Biochemist: The target is Rof, a transcriptional antiterminator from Paraglaciecola, and the binder is an antibody Fv.

Target sequence: MKCAEQDYIEIACLYKMPIILTLRHGDNVKGVAKDTVYDKHKRECIVLESSTGELSVALTLIQSMQAQEANPHFSLIHFSQ

Starting design: VH: EVQLVQSGAEVKKPGSSVKVSCKASGYTFTSHILHWVRQAPGQGLEWIGEIYPKDGTTNYNQKFKDRATLTVDKSTSTAYMELSSLRSEDTAVYYCARFSLDSETYILKMIWGQGTLVTVSS VL: DIQMTQSPSSVSASVGDRVTITCKASQGIDGDLAWYQQKPGKSPKLLIYALISLLSGVPSRFSDSGSGTDFTLTISSLQPEDFATYFCQQFYKNTGTFGGGTKVEIK

In silico complex, binder last:
């Protein structure tokens, strides 16, 4: 993940943006961006707040991030792998 | 519901080829990576490779890269695994599989085809 | 290719025992690892994929740990339904090799 791509993750978390993540295998995860953390495997993850609770997704599993609402920062970011 | 339905059992002679099909339903076929895995009788699991049906991108286990070919037919939502130069050691059940994340519960599962027995004997 | 060495190949245990299964990768895999349970005559069942979510249909007695090359699956209190064969699989950089499996048998 490039530095510029990492910045969008941080922006989404800073502004608590509702987002949709498309995962490497094709499924989507929907939630409010909350924070980034290191998991028990020492991987950087984004934490989302979803309707069923908190989710943690490793950044390397994310293919793309879409903003659910219009904002001045981004609409759709594709992550390099 | 997501389903993966595979072609029927095959008996093959050494040196021949086999082509196993995996027909997908219940989801957008082009949106998910499909994996191919085999298991010889009484043995462990072997990953053959994966294919992304949207653009046909493939990744293979190096053990199989010279003999296995993964393809898709988007019009029929069907994936294919072809294995050439068959040997008795290729006798196994062959599976197609995909990850499936439930959009409401976020429970992650693996959806498997029913398996295709390929027997290689003289 | 990345080789996954799984140990032990089998273990005999009683209900209530703590069981630990280890997978060692031939190189670092950045935690990109899944664990499966397989019972005779059945396809494998995904238990844990390390890169996503604690929300699972898998009982809380199953947990994973590790980083770099060394990874473990722990069953904190073995139940009758847990007697099965367990596999790890890595997905680092578009690969997908499996470990050799660990058969957990009733003592």

Where does the antibody sit?

Structural biologist: It covers strands and loops around target residues 23 to 30, 39 to 43 and 48 to 58, reaching helical Leu61. All structures and binding outcomes here are predictions from a modeled interface, not measurements. Antibody residues carry H: for heavy or L: for light, target residues have no prefix, and numbering is sequential along each chain.

Initially, H:His32 hydrogen-bonds to Asp27, H:Arg98 forms a salt bridge with it, and H:Phe99 rests against His25. CDR-L2 pairs its backbone with Ser56 and Ala58, while L:Asp32 and L:Asp64 form salt bridges with Arg24 and Lys40, respectively.

Biochemist: What happens with H:tyrosine 106 to phenylalanine, in CDR-H3?

Structural biologist: Predicted affinity rises, making this the incumbent, the best design so far and the base for further edits. Removing the hydroxyl sacrifices a hydrogen bond to the Lys30 backbone, but the ring keeps Val29, Ser50 and Leu55 and adds Gly53 and Glu54. H:Ser103 now pairs with the Lys30 backbone, though some contacts elsewhere lapse. The less polar ring seems to settle better on this patch.

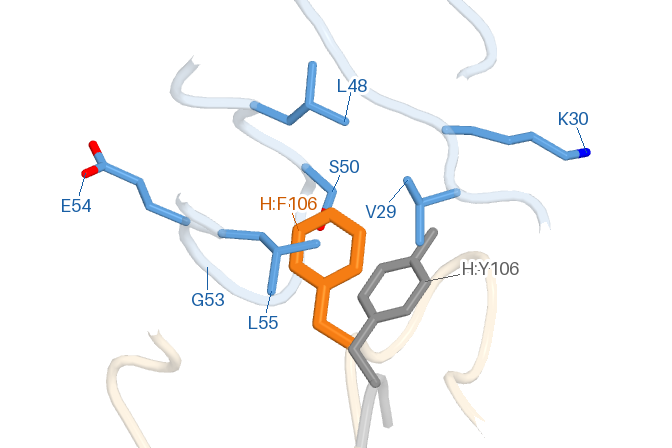
H:tyrosine 106 to phenylalanine, with the old side chain gray, the new one orange, and target residues including Val29, Lys30, Ser50 and Leu55 blue. The close-ups each come from a single predicted structure, whose polar contacts are dashed; the text follows the consensus of the predictions, so the two can differ.

Biochemist: And H:glutamate 104 to aspartate, in the same loop?

Structural biologist: That design is far inferior by the score. The salt bridge to Lys30 and a backbone hydrogen bond to Ser50 disappear, as does the H:Ser103 pairing with Lys30. Aspartate keeps the charge but probably lacks the reach in this setting.

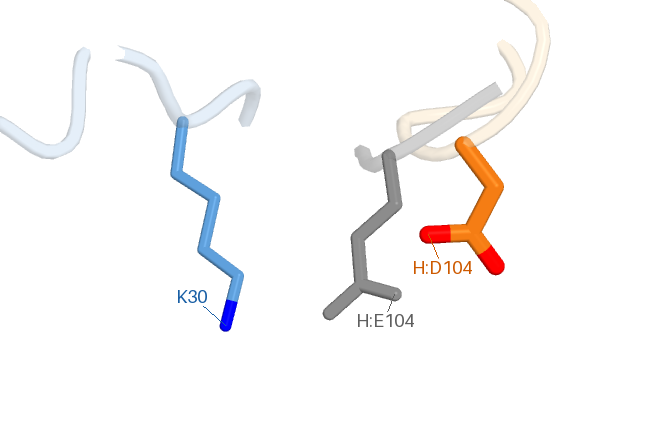
H:glutamate 104 to aspartate, beside target Lys30.

Biochemist: What about L:leucine 55 to glutamine, in CDR-L2?

Structural biologist: Predicted affinity is essentially unchanged, so the incumbent stays. Leucine lies against Glu54, whereas glutamine finds no lasting partner, which suggests that this contact contributes little.

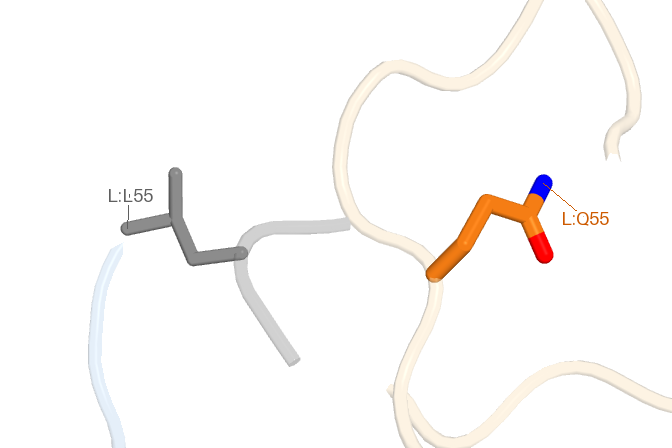
L:leucine 55 to glutamine, with the old binder superimposed on the new pose.

Biochemist: Suppose H:serine 100 to tyrosine comes with L:isoleucine 52 to asparagine.

Structural biologist: A much weaker binder is expected. In the incumbent, H:Ser100 in CDR-H3 only grazes Asp27, while L:Ile52 in CDR-L2 nestles against Leu55 and Leu61. The edited antibody cannot be placed reliably. A polar amide may suit those leucines poorly, or tyrosine may crowd its loop.

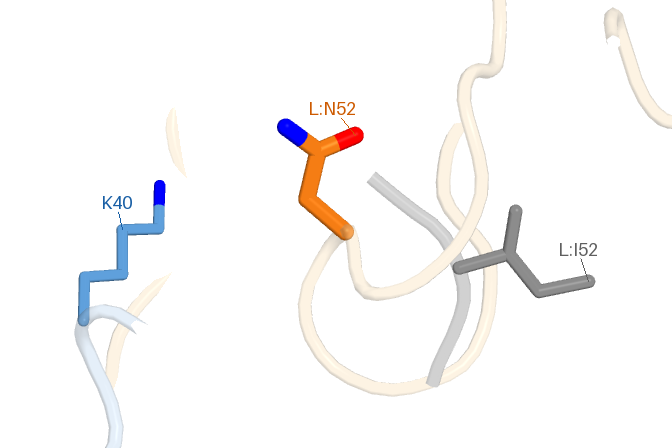
L:isoleucine 52 to asparagine, with target Lys40 and the old binder overlaid on the new pose.

Biochemist: How about H:threonine 105 to valine with L:isoleucine 52 to leucine?

Structural biologist: Predicted affinity falls sharply, again without a trustworthy binding geometry. H:Thr105 in CDR-H3 merely brushes Thr52 beforehand. Leucine preserves the hydrophobic character of L:Ile52, so shape may matter against Leu55 and Leu61, but losing the threonine hydroxyl could also be responsible.

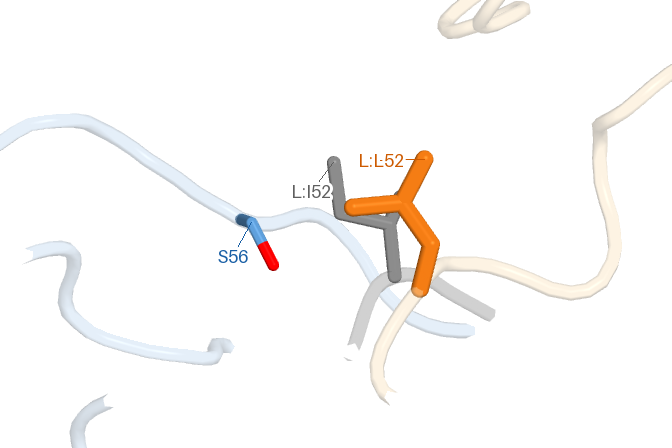
L:isoleucine 52 to leucine, with target Ser56 and the old binder overlaid on the new pose.

Biochemist: What does H:serine 31 to arginine do in CDR-H1?

Structural biologist: By the score, it is far inferior. Either residue only skims His25 and Gly26, so local contacts don't explain the drop. Farther away, L:Tyr49 loses His25 and H:Phe106 loses Gly53, while L:Asp32 gains a salt bridge to Arg43, hinting at a shift of the whole antibody.

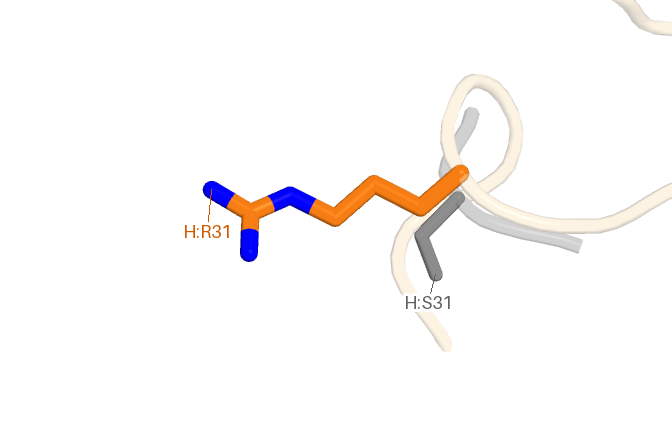
A close view of H:serine 31 to arginine.

Biochemist: And H:serine 103 to aspartate with L:isoleucine 52 to asparagine?

Structural biologist: This is expected to be a far weaker binder. The incumbent uses these positions for backbone pairing with Lys30 and packing against Leu55 and Leu61; the new placement is too uncertain to read. Every design altering L:Ile52 fares badly, although none changes it alone.

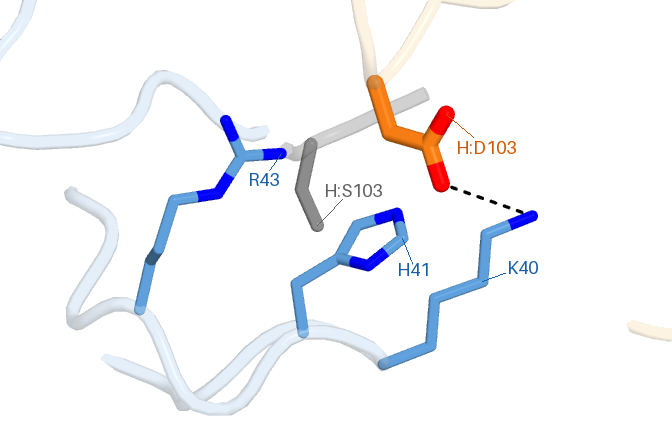
H:serine 103 to aspartate, with target Lys40, His41 and Arg43 and the old binder overlaid on the new pose.

Biochemist: What comes of H:phenylalanine 99 to serine plus L:alanine 50 to glutamate?

Structural biologist: Predicted affinity falls steeply. In CDR-H3, serine trades ring packing against His25 for hydrogen bonds to His25 and Asp27. In CDR-L2, glutamate adds a salt bridge to Lys40 and a hydrogen bond to His41. However, L:Asp32 switches from Arg24 to Arg43, and light-chain hydrogen bonds to Arg24 and His25 vanish. The new polar contacts, which must displace water, apparently cannot repay those losses.

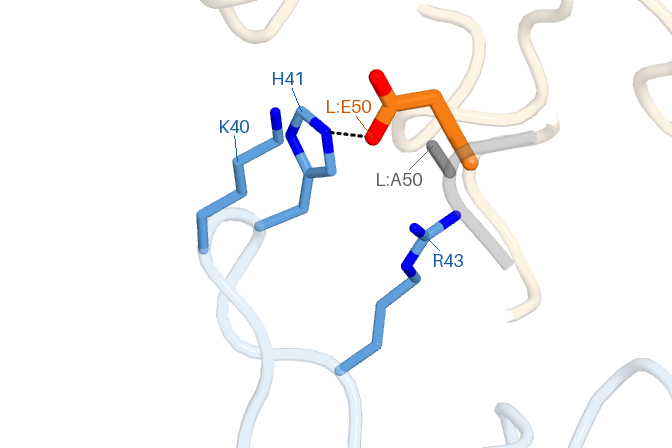
L:alanine 50 to glutamate, near target Lys40, His41 and Arg43.

Biochemist: Take H:serine 100 to aspartate, H:glutamate 104 to aspartate and L:leucine 55 to glutamine together.

Structural biologist: The design is about level by the score and is not kept. H:Asp100 sits near the like-charged Asp27, and H:Asp104 again loses Lys30 and Ser50. L:Gln55 exchanges Glu54 packing for a hydrogen bond to the Thr52 backbone, and H:Ser103 gains Val29. The accompanying edits seem to offset the cost H:Asp104 carries alone.

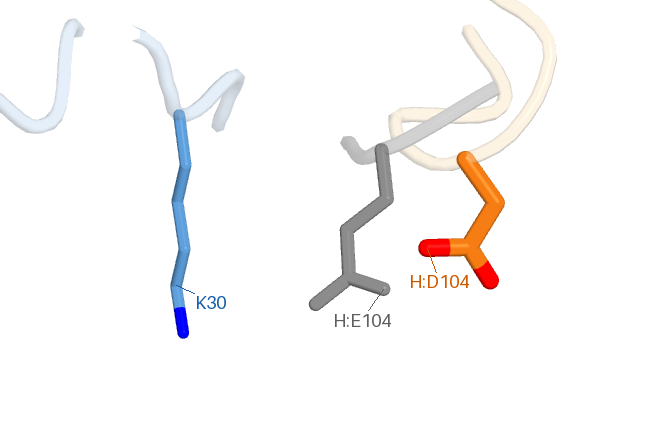
H:glutamate 104 to aspartate, shown with target Lys30.

Biochemist: What about H:tyrosine 52 to lysine, in CDR-H2, with H:serine 100 to aspartate?

Structural biologist: A stronger binder is expected, and both edits enter the incumbent. Neither residue at H:52 touches the target consistently, and H:Asp100 replaces a glancing contact with a negative charge near Asp27, which would ordinarily repel. The contacts don't explain the gain, and neither edit can claim it alone.

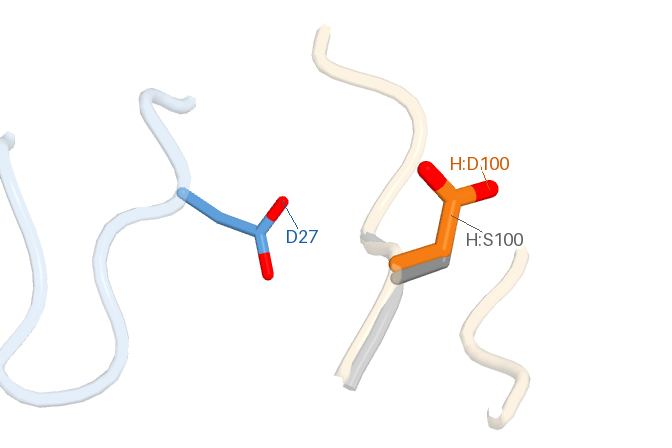
H:serine 100 to aspartate, beside target Asp27.

Biochemist: How does H:histidine 32 to asparagine fare with H:serine 103 to methionine?

Structural biologist: Predicted affinity falls. In CDR-H1, asparagine still hydrogen-bonds to Asp27 and adds the His25 backbone, but loses histidine's packing against Asp27 and its bond to that backbone. Methionine retains the Lys30 pairing and spreads over Asn28, Val29 and Lys30, while L:Leu55 loses contacts with Val47, Glu54 and Ser56. The extra packing seems insufficient to compensate.

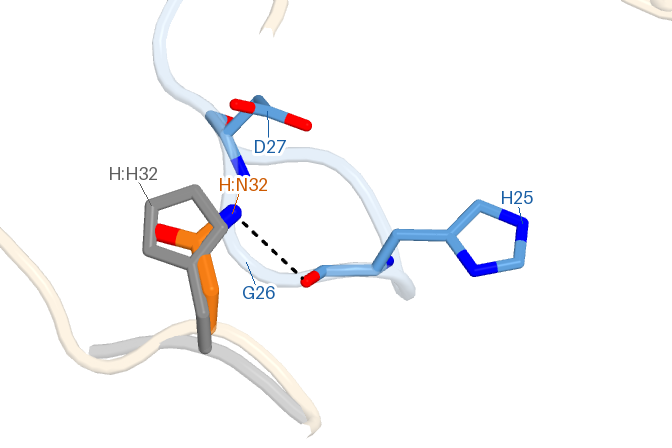
H:histidine 32 to asparagine, near target His25, Gly26 and Asp27.

Biochemist: And H:histidine 32 to tyrosine alone?

Structural biologist: It is inferior by the score. Tyrosine still lies against Gly26 and Asp27, but the hydrogen bonds to the side chain and backbone of Asp27 are gone. Histidine's ring nitrogens probably offer a bonding geometry that aromatic bulk cannot replace.

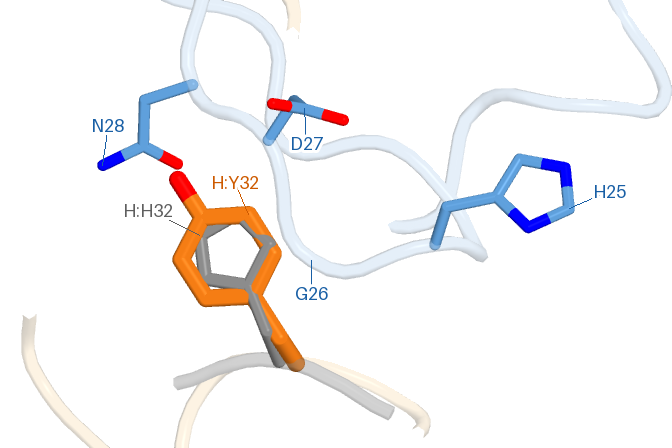
H:histidine 32 to tyrosine, with target His25, Gly26, Asp27 and Asn28.

Biochemist: Consider H:phenylalanine 99 to arginine, H:aspartate 100 to tyrosine and L:leucine 54 to histidine.

Structural biologist: Predicted affinity falls a long way. Arginine still meets His25, tyrosine hardly reaches Asp27, and L:54 in CDR-L2 stays marginal near Glu54 and Leu55. Yet backbone hydrogen bonds disappear between H:Ile33 and His25, H:Ser103 and Lys30, and H:Glu104 and Ser50. Together, the edits may nudge the heavy-chain loops out of alignment.

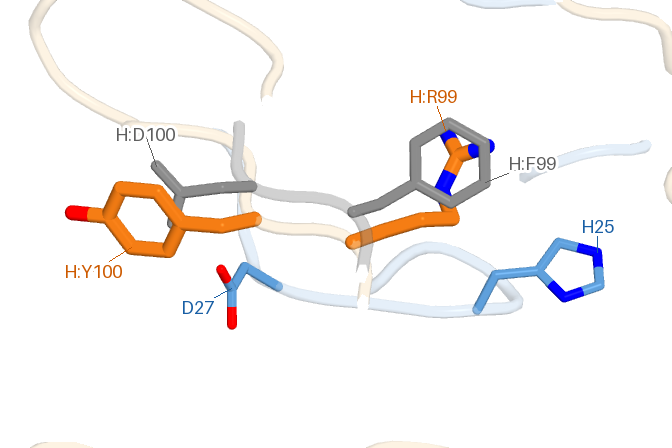
H:phenylalanine 99 to arginine and H:aspartate 100 to tyrosine, with target His25 and Asp27.

Biochemist: What of H:glutamate 104 to aspartate, H:isoleucine 107 to aspartate and L:leucine 55 to glutamine?

Structural biologist: This design is superior by the score and becomes the incumbent. H:Asp104 keeps Thr52 but loses Ser50, and H:107 in CDR-H3 has no persistent contact before or after. L:Gln55 lies against Gly53 and Glu54, giving up Val47, Ser56 and backbone pairing with Glu54. Meanwhile H:Leu101 gains Leu55, and H:Ser103 gains Val29 and now bonds to the Lys30 backbone through its side chain. H:Glu104 already lacks its salt bridge in the preceding incumbent, so shortening it may cost less here, but the credit cannot be divided.

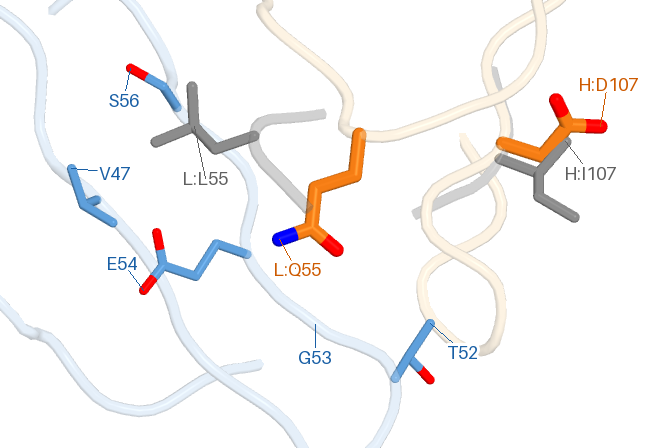
L:leucine 55 to glutamine and H:isoleucine 107 to aspartate, with target Val47, Thr52, Gly53, Glu54 and Ser56.

Biochemist: How about H:threonine 105 to asparagine with H:phenylalanine 106 to isoleucine?

Structural biologist: It is expected to be a weaker binder. H:105 remains at the fringe of Thr52, while isoleucine abandons the ring's entire patch, including Val29 and Leu55, and only grazes Thr52. Lost packing is the likelier cause, though asparagine may contribute.

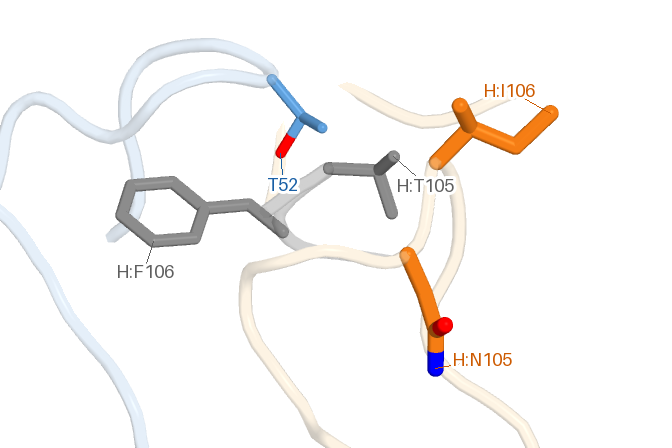
H:phenylalanine 106 to isoleucine and H:threonine 105 to asparagine, with target Thr52 and the old binder overlaid on the new pose.

Biochemist: And H:leucine 101 to lysine with L:glycine 31 to isoleucine?

Structural biologist: Predicted affinity falls heavily, and no dependable arrangement emerges. In the incumbent, H:Leu101 in CDR-H3 lies against Asp27, Val29 and Leu55, while L:Gly31 in CDR-L1 just reaches Arg43. Lysine could bury a charge among hydrophobic groups, or isoleucine could strain a loop shaped around glycine.

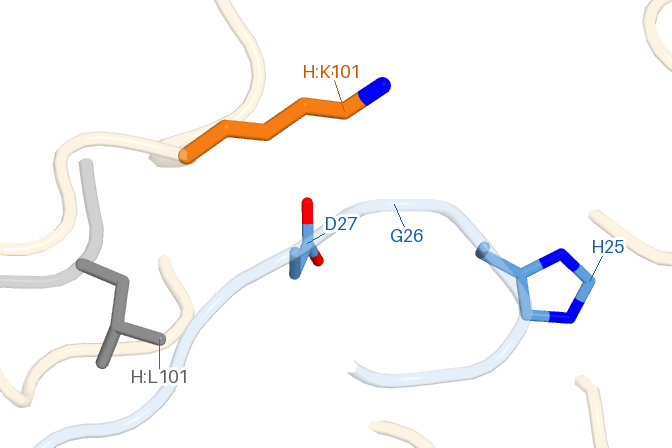
H:leucine 101 to lysine, with target His25, Gly26 and Asp27 and the old binder overlaid on the new pose.

Biochemist: What happens with H:histidine 32 to asparagine, H:phenylalanine 99 to aspartate and H:serine 103 to arginine?

Structural biologist: The design is far inferior by the score, with a placement too doubtful for assigning contacts. The original residues hold His25, Gly26, Asp27, Val29 and Lys30 between them, so replacing them together plausibly disrupts that whole stretch.

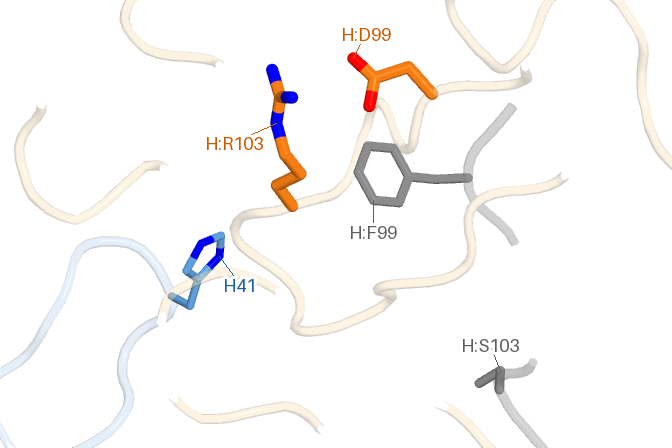
H:serine 103 to arginine and H:phenylalanine 99 to aspartate, with target His41 and the old binder overlaid on the new pose.

Biochemist: What does H:phenylalanine 106 to glycine do?

Structural biologist: A much weaker binder is expected. Glycine keeps none of the ring's contacts with Val29, Ser50 and Gly53 through Leu55. H:Leu101 also loses Val29 and Leu55, and H:Ser103 loses Val29, suggesting that the ring both covers the target and braces its neighbors.

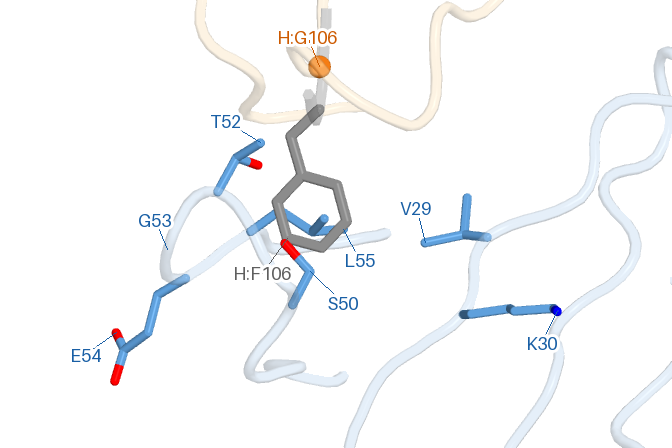
H:phenylalanine 106 to glycine, with target residues including Val29, Ser50, Gly53, Glu54 and Leu55.

Biochemist: Which design is best overall?

Structural biologist: The one carrying H:Lys52, H:Asp100, H:Asp104, H:Phe106, H:Asp107 and L:Gln55. Its predicted affinity is far above that of the start, with moderate confidence in the modeled interface.

Final design: VH: EVQLVQSGAEVKKPGSSVKVSCKASGYTFTSHILHWVRQAPGQGLEWIGEIKPKDGTTNYNQKFKDRATLTVDKSTSTAYMELSSLRSEDTAVYYCARFDLDSDTFDLKMIWGQGTLVTVSS VL: DIQMTQSPSSVSASVGDRVTITCKASQGIDGDLAWYQQKPGKSPKLLIYALISLQSGVPSRFSDSGSGTDFTLTISSLQPEDFATYFCQQFYKNTGTFGGGTKVEIK

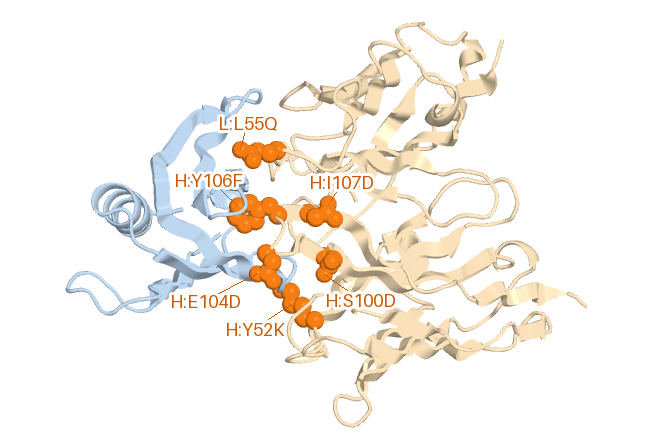
The whole final complex, with the target pale blue, the binder pale orange and side chains that differ from the start as orange spheres.

Biochemist: So what does this target want from a binder?

Structural biologist: The predictions favor hydrophobic cover over Val29, Leu55 and Leu61. Phenylalanine at H:106 has the clearest support, while H:Leu101 and L:Ile52 are implicated only through combined edits. Around His25 and Asp27, they favor a hydrogen-bonding histidine at H:32 and probably phenylalanine at H:99. Backbone pairing by CDR-L2 and the salt bridges from H:Arg98, L:Asp32 and L:Asp64 also appear in the best design, though their worth is not isolated.

Aspartates at H:100, H:104 and H:107 are favored in particular combinations, with no new salt bridge to explain why. The predictions argue against arginine at H:31, shortening H:Glu104 alone while it pairs with Lys30, and trading well-fitted hydrophobic side chains for small or polar ones, even when new hydrogen bonds appear.